The target was FolA from Thermodesulfobacteriota, a name usually given to the enzyme dihydrofolate reductase.

Target sequence, possibly a single domain: MKRKIKVILVMAMTLDGKIARHSLEEVDWTGSADKKVFVDITKKAGVIIMGSKTFDTIGKVLPRRRNIVMTSNTSRVSNDENLVFSNRTPEEILNELENEGFDSAALIGGSTINGLFAGKKLIDEIYVTVVPKIFGEGLSLFSGALDMELELMDIQKIDSQAILMRYKVN

Starting design, a 78-residue minibinder: MPEKKEVIVKNSKGRPRKYVFERQPDGKFLTVSFERNGDDWKQLLQVISMTADEIKKSAKARGEDIAEIVAALEELEQ

Co-folded model of the target and the binder:
Amino acid sequence: MKRKIKVILVMAMTLDGKIARHSLEEVDWTGSADKKVFVDITKKAGVIIMGSKTFDTIGKVLPRRRNIVMTSNTSRVSNDENLVFSNRTPEEILNELENEGFDSAALIGGSTINGLFAGKKLIDEIYVTVVPKIFGEGLSLFSGALDMELELMDIQKIDSQAILMRYKVN
Amino acid sequence: MPEKKEVIVKNSKGRPRKYVFERQPDGKFLTVSFERNGDDWKQLLQVISMTADEIKKSAKARGEDIAEIVAALEELEQ
Repeated sequence: MKRKIKVILVMAMTLDGKIARHSLEEVDWTGSADKKVFVDITKKAGVIIMGSKTFDTIGKVLPRRRNIVMTSNTSRVSNDENLVFSNRTPEEILNELENEGFDSAALIGGSTINGLFAGKKLIDEIYVTVVPKIFGEGLSLFSGALDMELELMDIQKIDSQAILMRYKVN
Repeated sequence: MPEKKEVIVKNSKGRPRKYVFERQPDGKFLTVSFERNGDDWKQLLQVISMTADEIKKSAKARGEDIAEIVAALEELEQ
């Protein structure tokens, strides 16, 4: 049975496929055009899903969107209605969101959470910005062994130095 | 009476963040963070229950020097 809610992965990466040099890195190496793409997609979805390391890196609730932070640690509690710490499975999270009337959810990383959703075949679209950097080593867009087939939908140069690629997951 | 500790730290780019920690009866912490906004501080986030380990991991993830955070949390635990 196919789920109605779409999962849209929204990430930036280096030319060599890295989203960070290591788990403690701030995301300050992307441009303003990439940030606009991120904001536009995530606000249209109204909800973002991320891992706890990604949330800790961001360090704030992104406004006007529900922020769902996946963590096995149930001791974290927030009094902000737009911030939820959840130990539920990806499927349970998506079922709840669908029942609440969301048409899409933005998956914003990191590598482990992206891999979890991909391994369960829960990702429908991928928006990735490729920036003109090479890290050589670091965290990949996905963790784990995956065999996914993609259909290229669009390529855009989004400023003088970056390329936005959009894929549909088959 | 719960005691509060205020700490200002900087990340690797020199951007400051202020924390206010308040120990809770269960040994966890109410944590409030702020970013610099001109001459004042703007509240970014309030989490009503965090362990010391979660606070330290969160600050490390932002590239912040945690030495003063560790010291403040240890004082609150005494």

The site on FolA spanned the helical residues F55 to I58, the loops G59 to V61 and N73 to N79, the strand residues L83 and F85, and loop residues around E26. All structures and outcomes below came from structure prediction rather than measurement, and real binding may differ.

Trial 1 made A61→G in the first helix of the starting design, which had no reliable placement on FolA and so no assignable contacts. The mutation was predicted to be deleterious. The variant had no reliable placement either, so contacts could not explain the result, though glycine tends to destabilize helices.

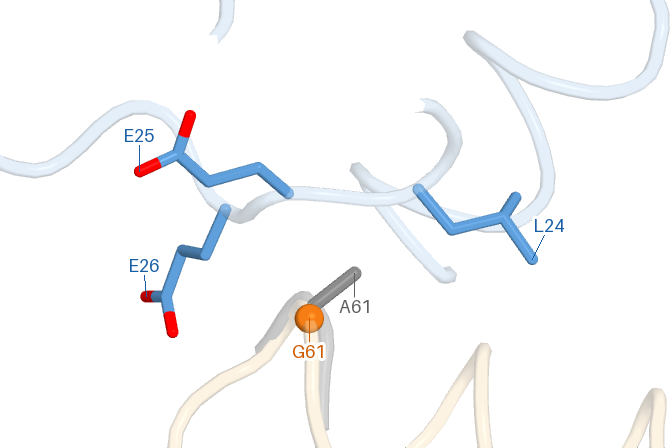
A61→G near target L24, E25 and E26, with the old binder laid onto the new pose (old side chain gray, new one orange, target residues blue). Each close-up shows one of several predicted models, with close polar atoms joined by dashes; the text goes by what most predictions agree on, which may be fewer bonds.

Trial 2 returned to the unplaced starting design with L44→A/S58→G, shrinking one residue in the fourth strand and one in the first helix. The pair was predicted to bind better and became the current lead. The binder now had a defined pose: its A44 rested against target K60 and shared a backbone hydrogen bond with target V61, while its G58 grazed target D56. Smaller residues may have allowed a closer approach, but neither mutation was tested alone.

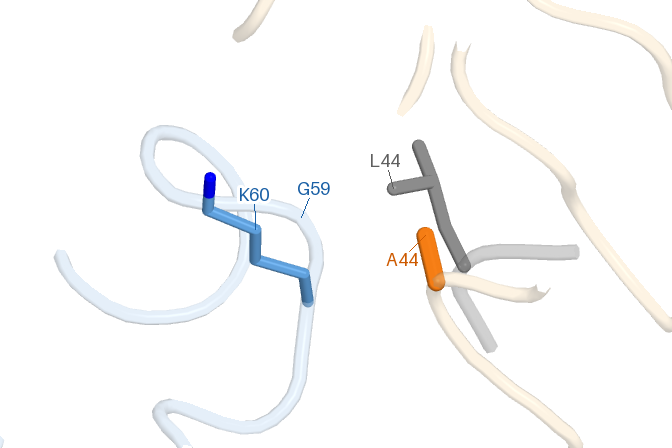
L44→A beside target G59 and K60.

In trial 3, N11→H/Q46→H replaced a first-strand asparagine that hydrogen-bonded to target E26 and a fourth-strand glutamine that brushed target N79. The variant greatly underperformed the current lead in silico. No dependable pose remained. Histidine's rigid ring may have fitted poorly where an amide had been, at either position or both.

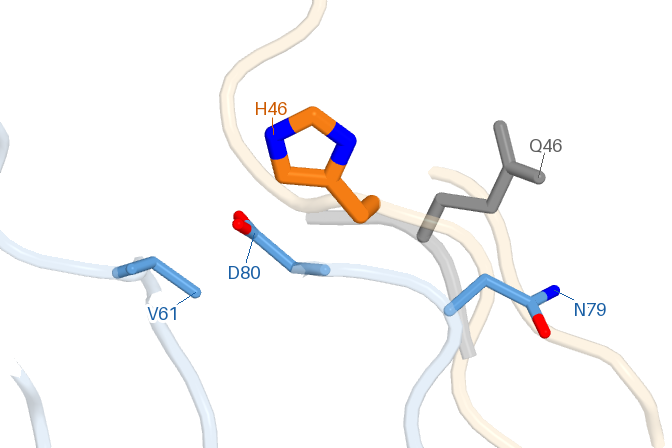
Q46→H near target V61, N79 and D80.

Trial 4 tested L45→M, at a fourth-strand leucine lying against target F55. It was predicted to be roughly neutral and was not kept. Methionine still met target F55, while target S75 lost a hydrogen bond with binder E54 and gained one with binder K28. The two similarly sized hydrophobic side chains apparently did much the same job.

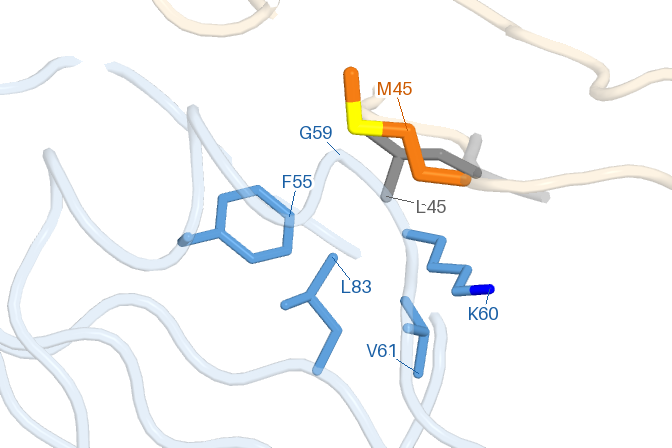
L45→M among target F55, G59, K60, V61 and L83.

Trial 5 combined R17→H/Q46→N. The second-strand arginine had hydrogen-bonded to the backbone of target G59, and the glutamine had lightly touched target N79. Predicted binding was far worse, and the binder could no longer be placed with confidence. Histidine probably lacked arginine's reach, although the shorter amide at position 46 could also have contributed.

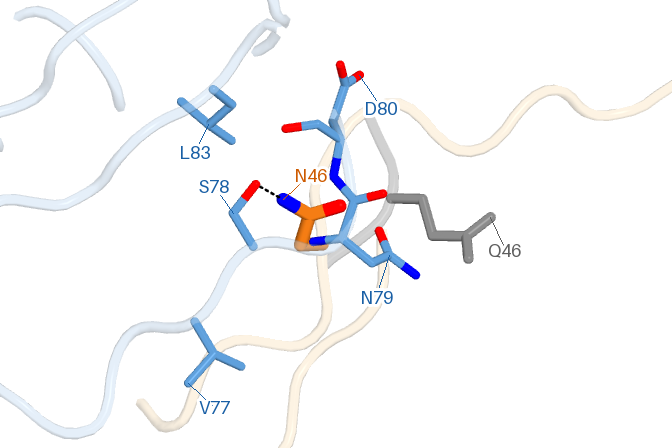
Q46→N alongside target V77, S78, N79, D80 and L83.

Trial 6 made the single mutation S49→K, where the fourth-strand serine lay against target V77 and paired with its backbone. This was predicted to be strongly deleterious. The model found no convincing pose. Lysine offers the same backbone groups as serine, so the likely trouble was its long, charged side chain at a point where the chains ran close together.

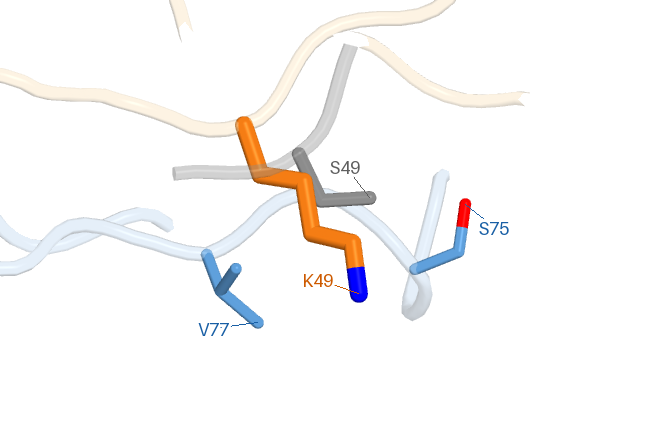
S49→K next to target S75 and V77.

In trial 7, A44→G/Q46→L altered the alanine that met target K60 and V61, along with the glutamine at the edge of target N79. The variant was predicted to bind far worse, with no trustworthy placement. Glycine removed a methyl group and may have loosened the strand, while leucine may have been ill suited to a polar stretch of the target.

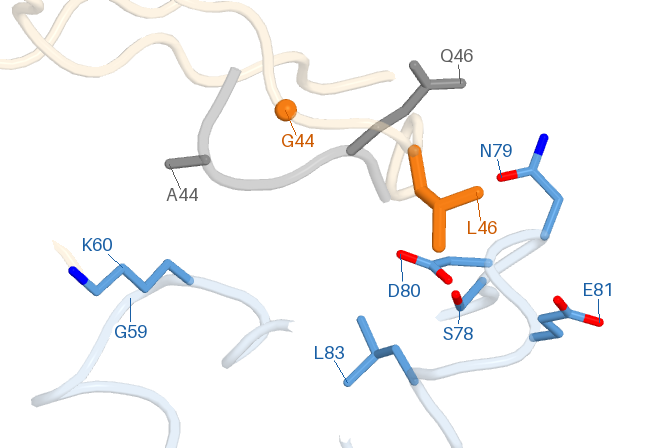
A44→G/Q46→L laid onto the earlier design's pose, near target G59, K60, S78, N79 and D80.

Trial 8 introduced L45→Y, again replacing the leucine that contacted target F55. It outperformed the current lead in silico by a wide margin and was carried forward. Tyrosine touched both F55 and G59 of the target. Binder R17 also settled against target G59, and binder Q46 gained a backbone hydrogen bond to target S78, while binder N11 lost its bond to target E26 and binder S49 lost its contacts with target V77. Since methionine had made little difference, the broad aromatic side chain probably filled this surface in a way that neither aliphatic one could.

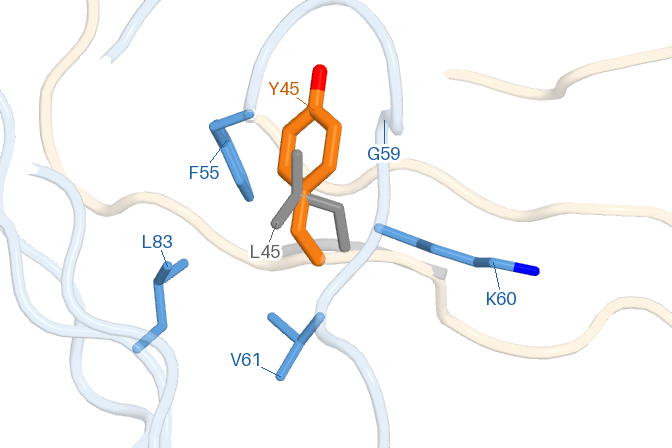
L45→Y among target F55, G59, K60, V61 and L83.

Trial 9 applied S12→K/I48→K to the tyrosine-bearing lead. The loop serine had no consistent target contact, whereas the fourth-strand isoleucine paired with the backbone of target V77 and nestled against target V77, S78 and N79. The mutations were predicted to be highly deleterious, leaving the pose unresolved. A charge in place of the well-packed isoleucine seemed the likelier cause, though it was not isolated.

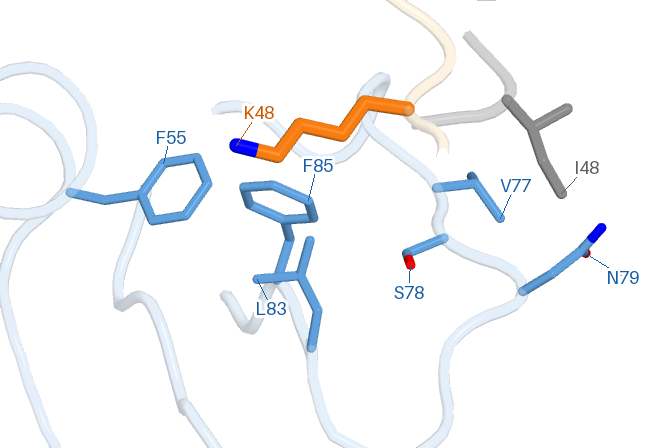
I48→K laid onto the earlier design's pose, with target F55, V77, S78, N79, L83 and F85.

Trial 10, I48→K/A61→G, changed the same isoleucine on target V77 to N79, plus the helical alanine that now rested on target D56. This variant also underperformed badly in silico. It had no settled position on FolA. Both halves were suspect: lysine had featured in the previous loss, and glycine alone had been unfavorable in the starting design.

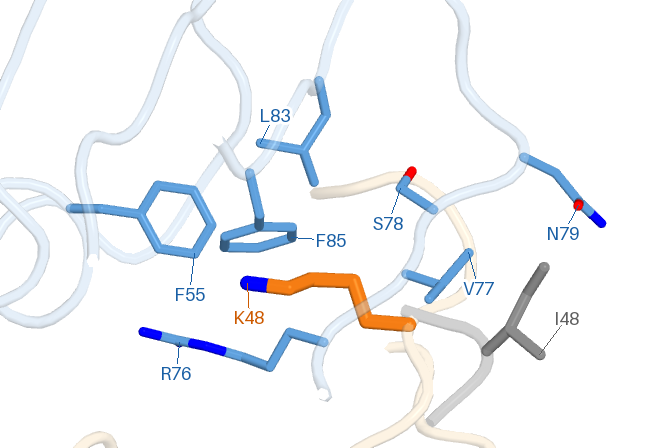
I48→K overlaid on the earlier design's pose, near target F55, R76 to N79, L83 and F85.

In trial 11, Q46→D/I48→K replaced the glutamine with a backbone hydrogen bond to target S78 and the isoleucine lying along target V77 to N79. The pair was predicted to bind much worse, and no credible pose emerged. Two new charges may have been costly to shield from water at the interface. Every variant with lysine at position 48 had fared poorly, but always alongside a second mutation.

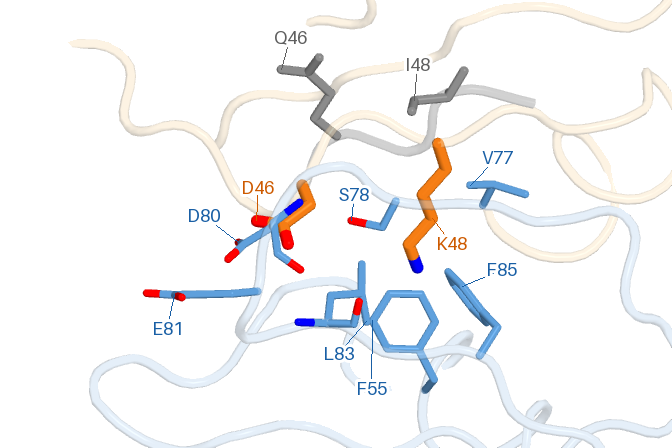
Q46→D/I48→K laid onto the earlier design's pose, near target V77, S78, D80, E81 and L83.

Trial 12 made A44→L/Q46→D, restoring leucine where alanine met target K60 and V61 and replacing the glutamine bonded to target S78. The predicted effect was severely deleterious. The binder's placement became uncertain, as it had been in the earlier designs with leucine at position 44. That bulk may have obstructed backbone pairing, while aspartate may have been repelled by nearby target D80.

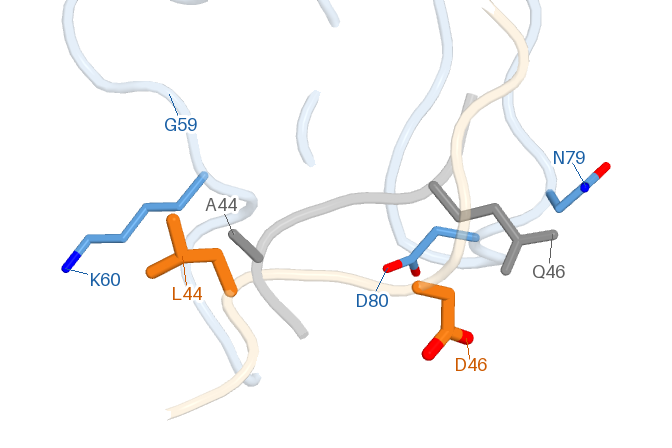
A44→L/Q46→D with target G59, K60, N79 and D80.

Trial 13 tested R17→G/E54→F. The arginine had lain against target G59 and bonded to its backbone; the first-helix glutamate had hydrogen-bonded to target N73 and S75 and leaned on target R76. In silico, the variant heavily underperformed the current lead and lacked a reliable pose. Neither replacement can form side-chain hydrogen bonds, so losing either polar anchor could have been responsible.

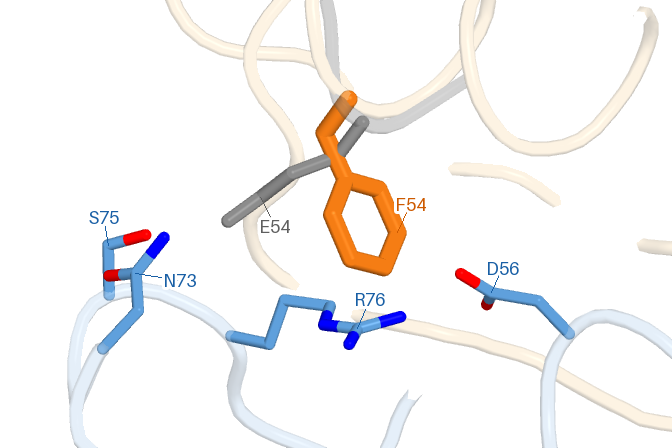
E54→F laid onto the earlier design's pose, among target D56, N73, S75 and R76.

Trial 14 brought V47→I/T51→A. The fourth-strand valine had contacted target R76 and F85, and the loop threonine had only skimmed target S75. The variant was predicted to bind better and became the current lead. Isoleucine kept both contacts and also reached target L83, while alanine formed a backbone hydrogen bond with target S75. Binder S49 regained its contacts with target V77, although binder Q46 lost its bond to target S78 and binder E54 came close to the like-charged target D56. Fuller hydrophobic packing and longer backbone pairing plausibly outweighed those costs, but the credit could not be divided between the mutations.

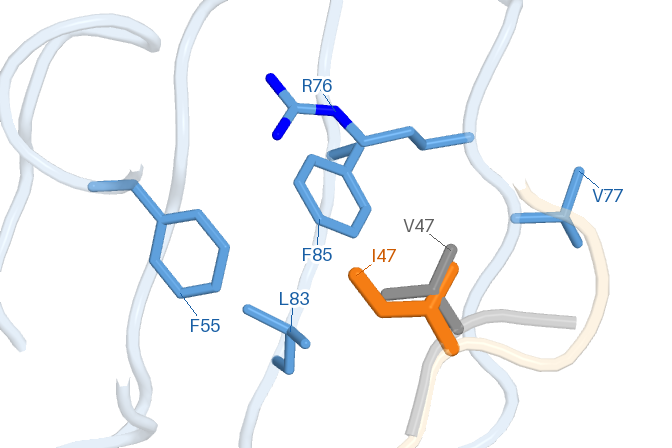
V47→I among target F55, R76, V77, L83 and F85.

Trial 15 made A61→R, at the helical alanine resting on target D56. It was predicted to bind far worse. Although arginine might have paired with the aspartate, the defined pose disappeared, suggesting too little room for a long side chain. With glycine also unfavorable in the starting design, alanine may have offered a useful combination of small size and helix stability.

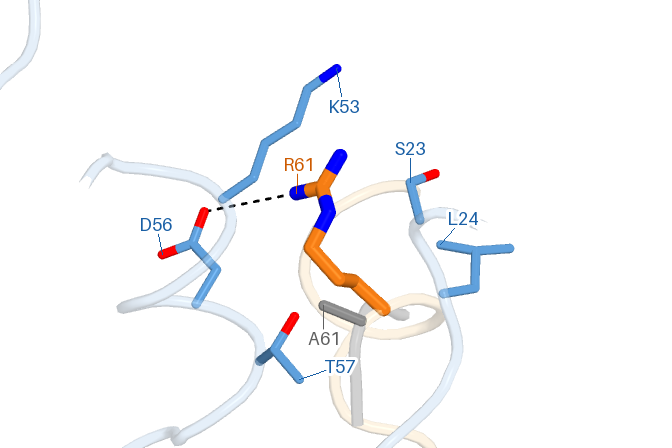
A61→R near target S23, L24, K53, D56 and T57.

The best design overall came from trial 14 and carried L44→A/L45→Y/V47→I/T51→A/S58→G. It was predicted to bind far better than the starting design, with a confidently modelled interface.

Final sequence: MPEKKEVIVKNSKGRPRKYVFERQPDGKFLTVSFERNGDDWKQAYQIISMAADEIKKGAKARGEDIAEIVAALEELEQ

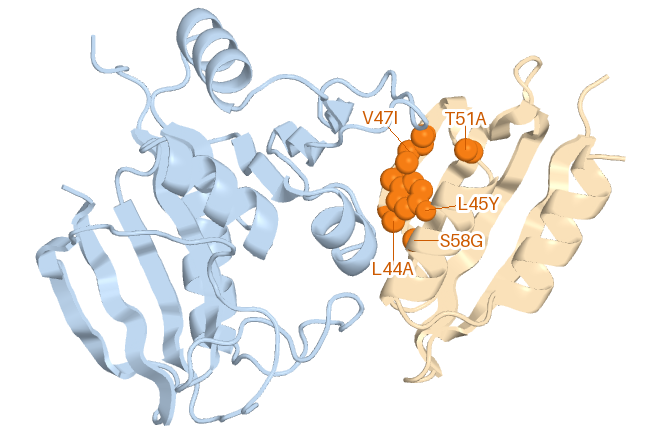
The final complex, with the target pale blue, the binder pale orange and the side chains that differ from the start as orange spheres.

For this target, the predictions favored a binder whose fourth strand and following loop paired with exposed backbone: binder A44 with target V61, binder I48 and S49 with target V77, and binder A51 with target S75. They favored small residues at binder positions 44, 49 and 51, tyrosine at 45 against target F55 and G59, and branched hydrophobic residues at 47 and 48, with isoleucine at 47 reaching target L83 and F85. Small residues also suited helix positions 58 and 61. Of these preferences, only those at 45, 49 and 61 rested on single mutations.

Around that core, the best model placed complementary charges, with binder K13, R15, E35 and E54 forming salt bridges to target D28, E26, K60 and R76, respectively. Binder R17 and R62 reached the backbone of target G59 and D56. The predictions argued against long, charged side chains at binder positions 49 and 61, and against glycine at 61. Less certainly, because those mutations came in pairs, they disfavored lysine at 48, leucine or glycine at 44, and replacing binder R17, Q46 or E54.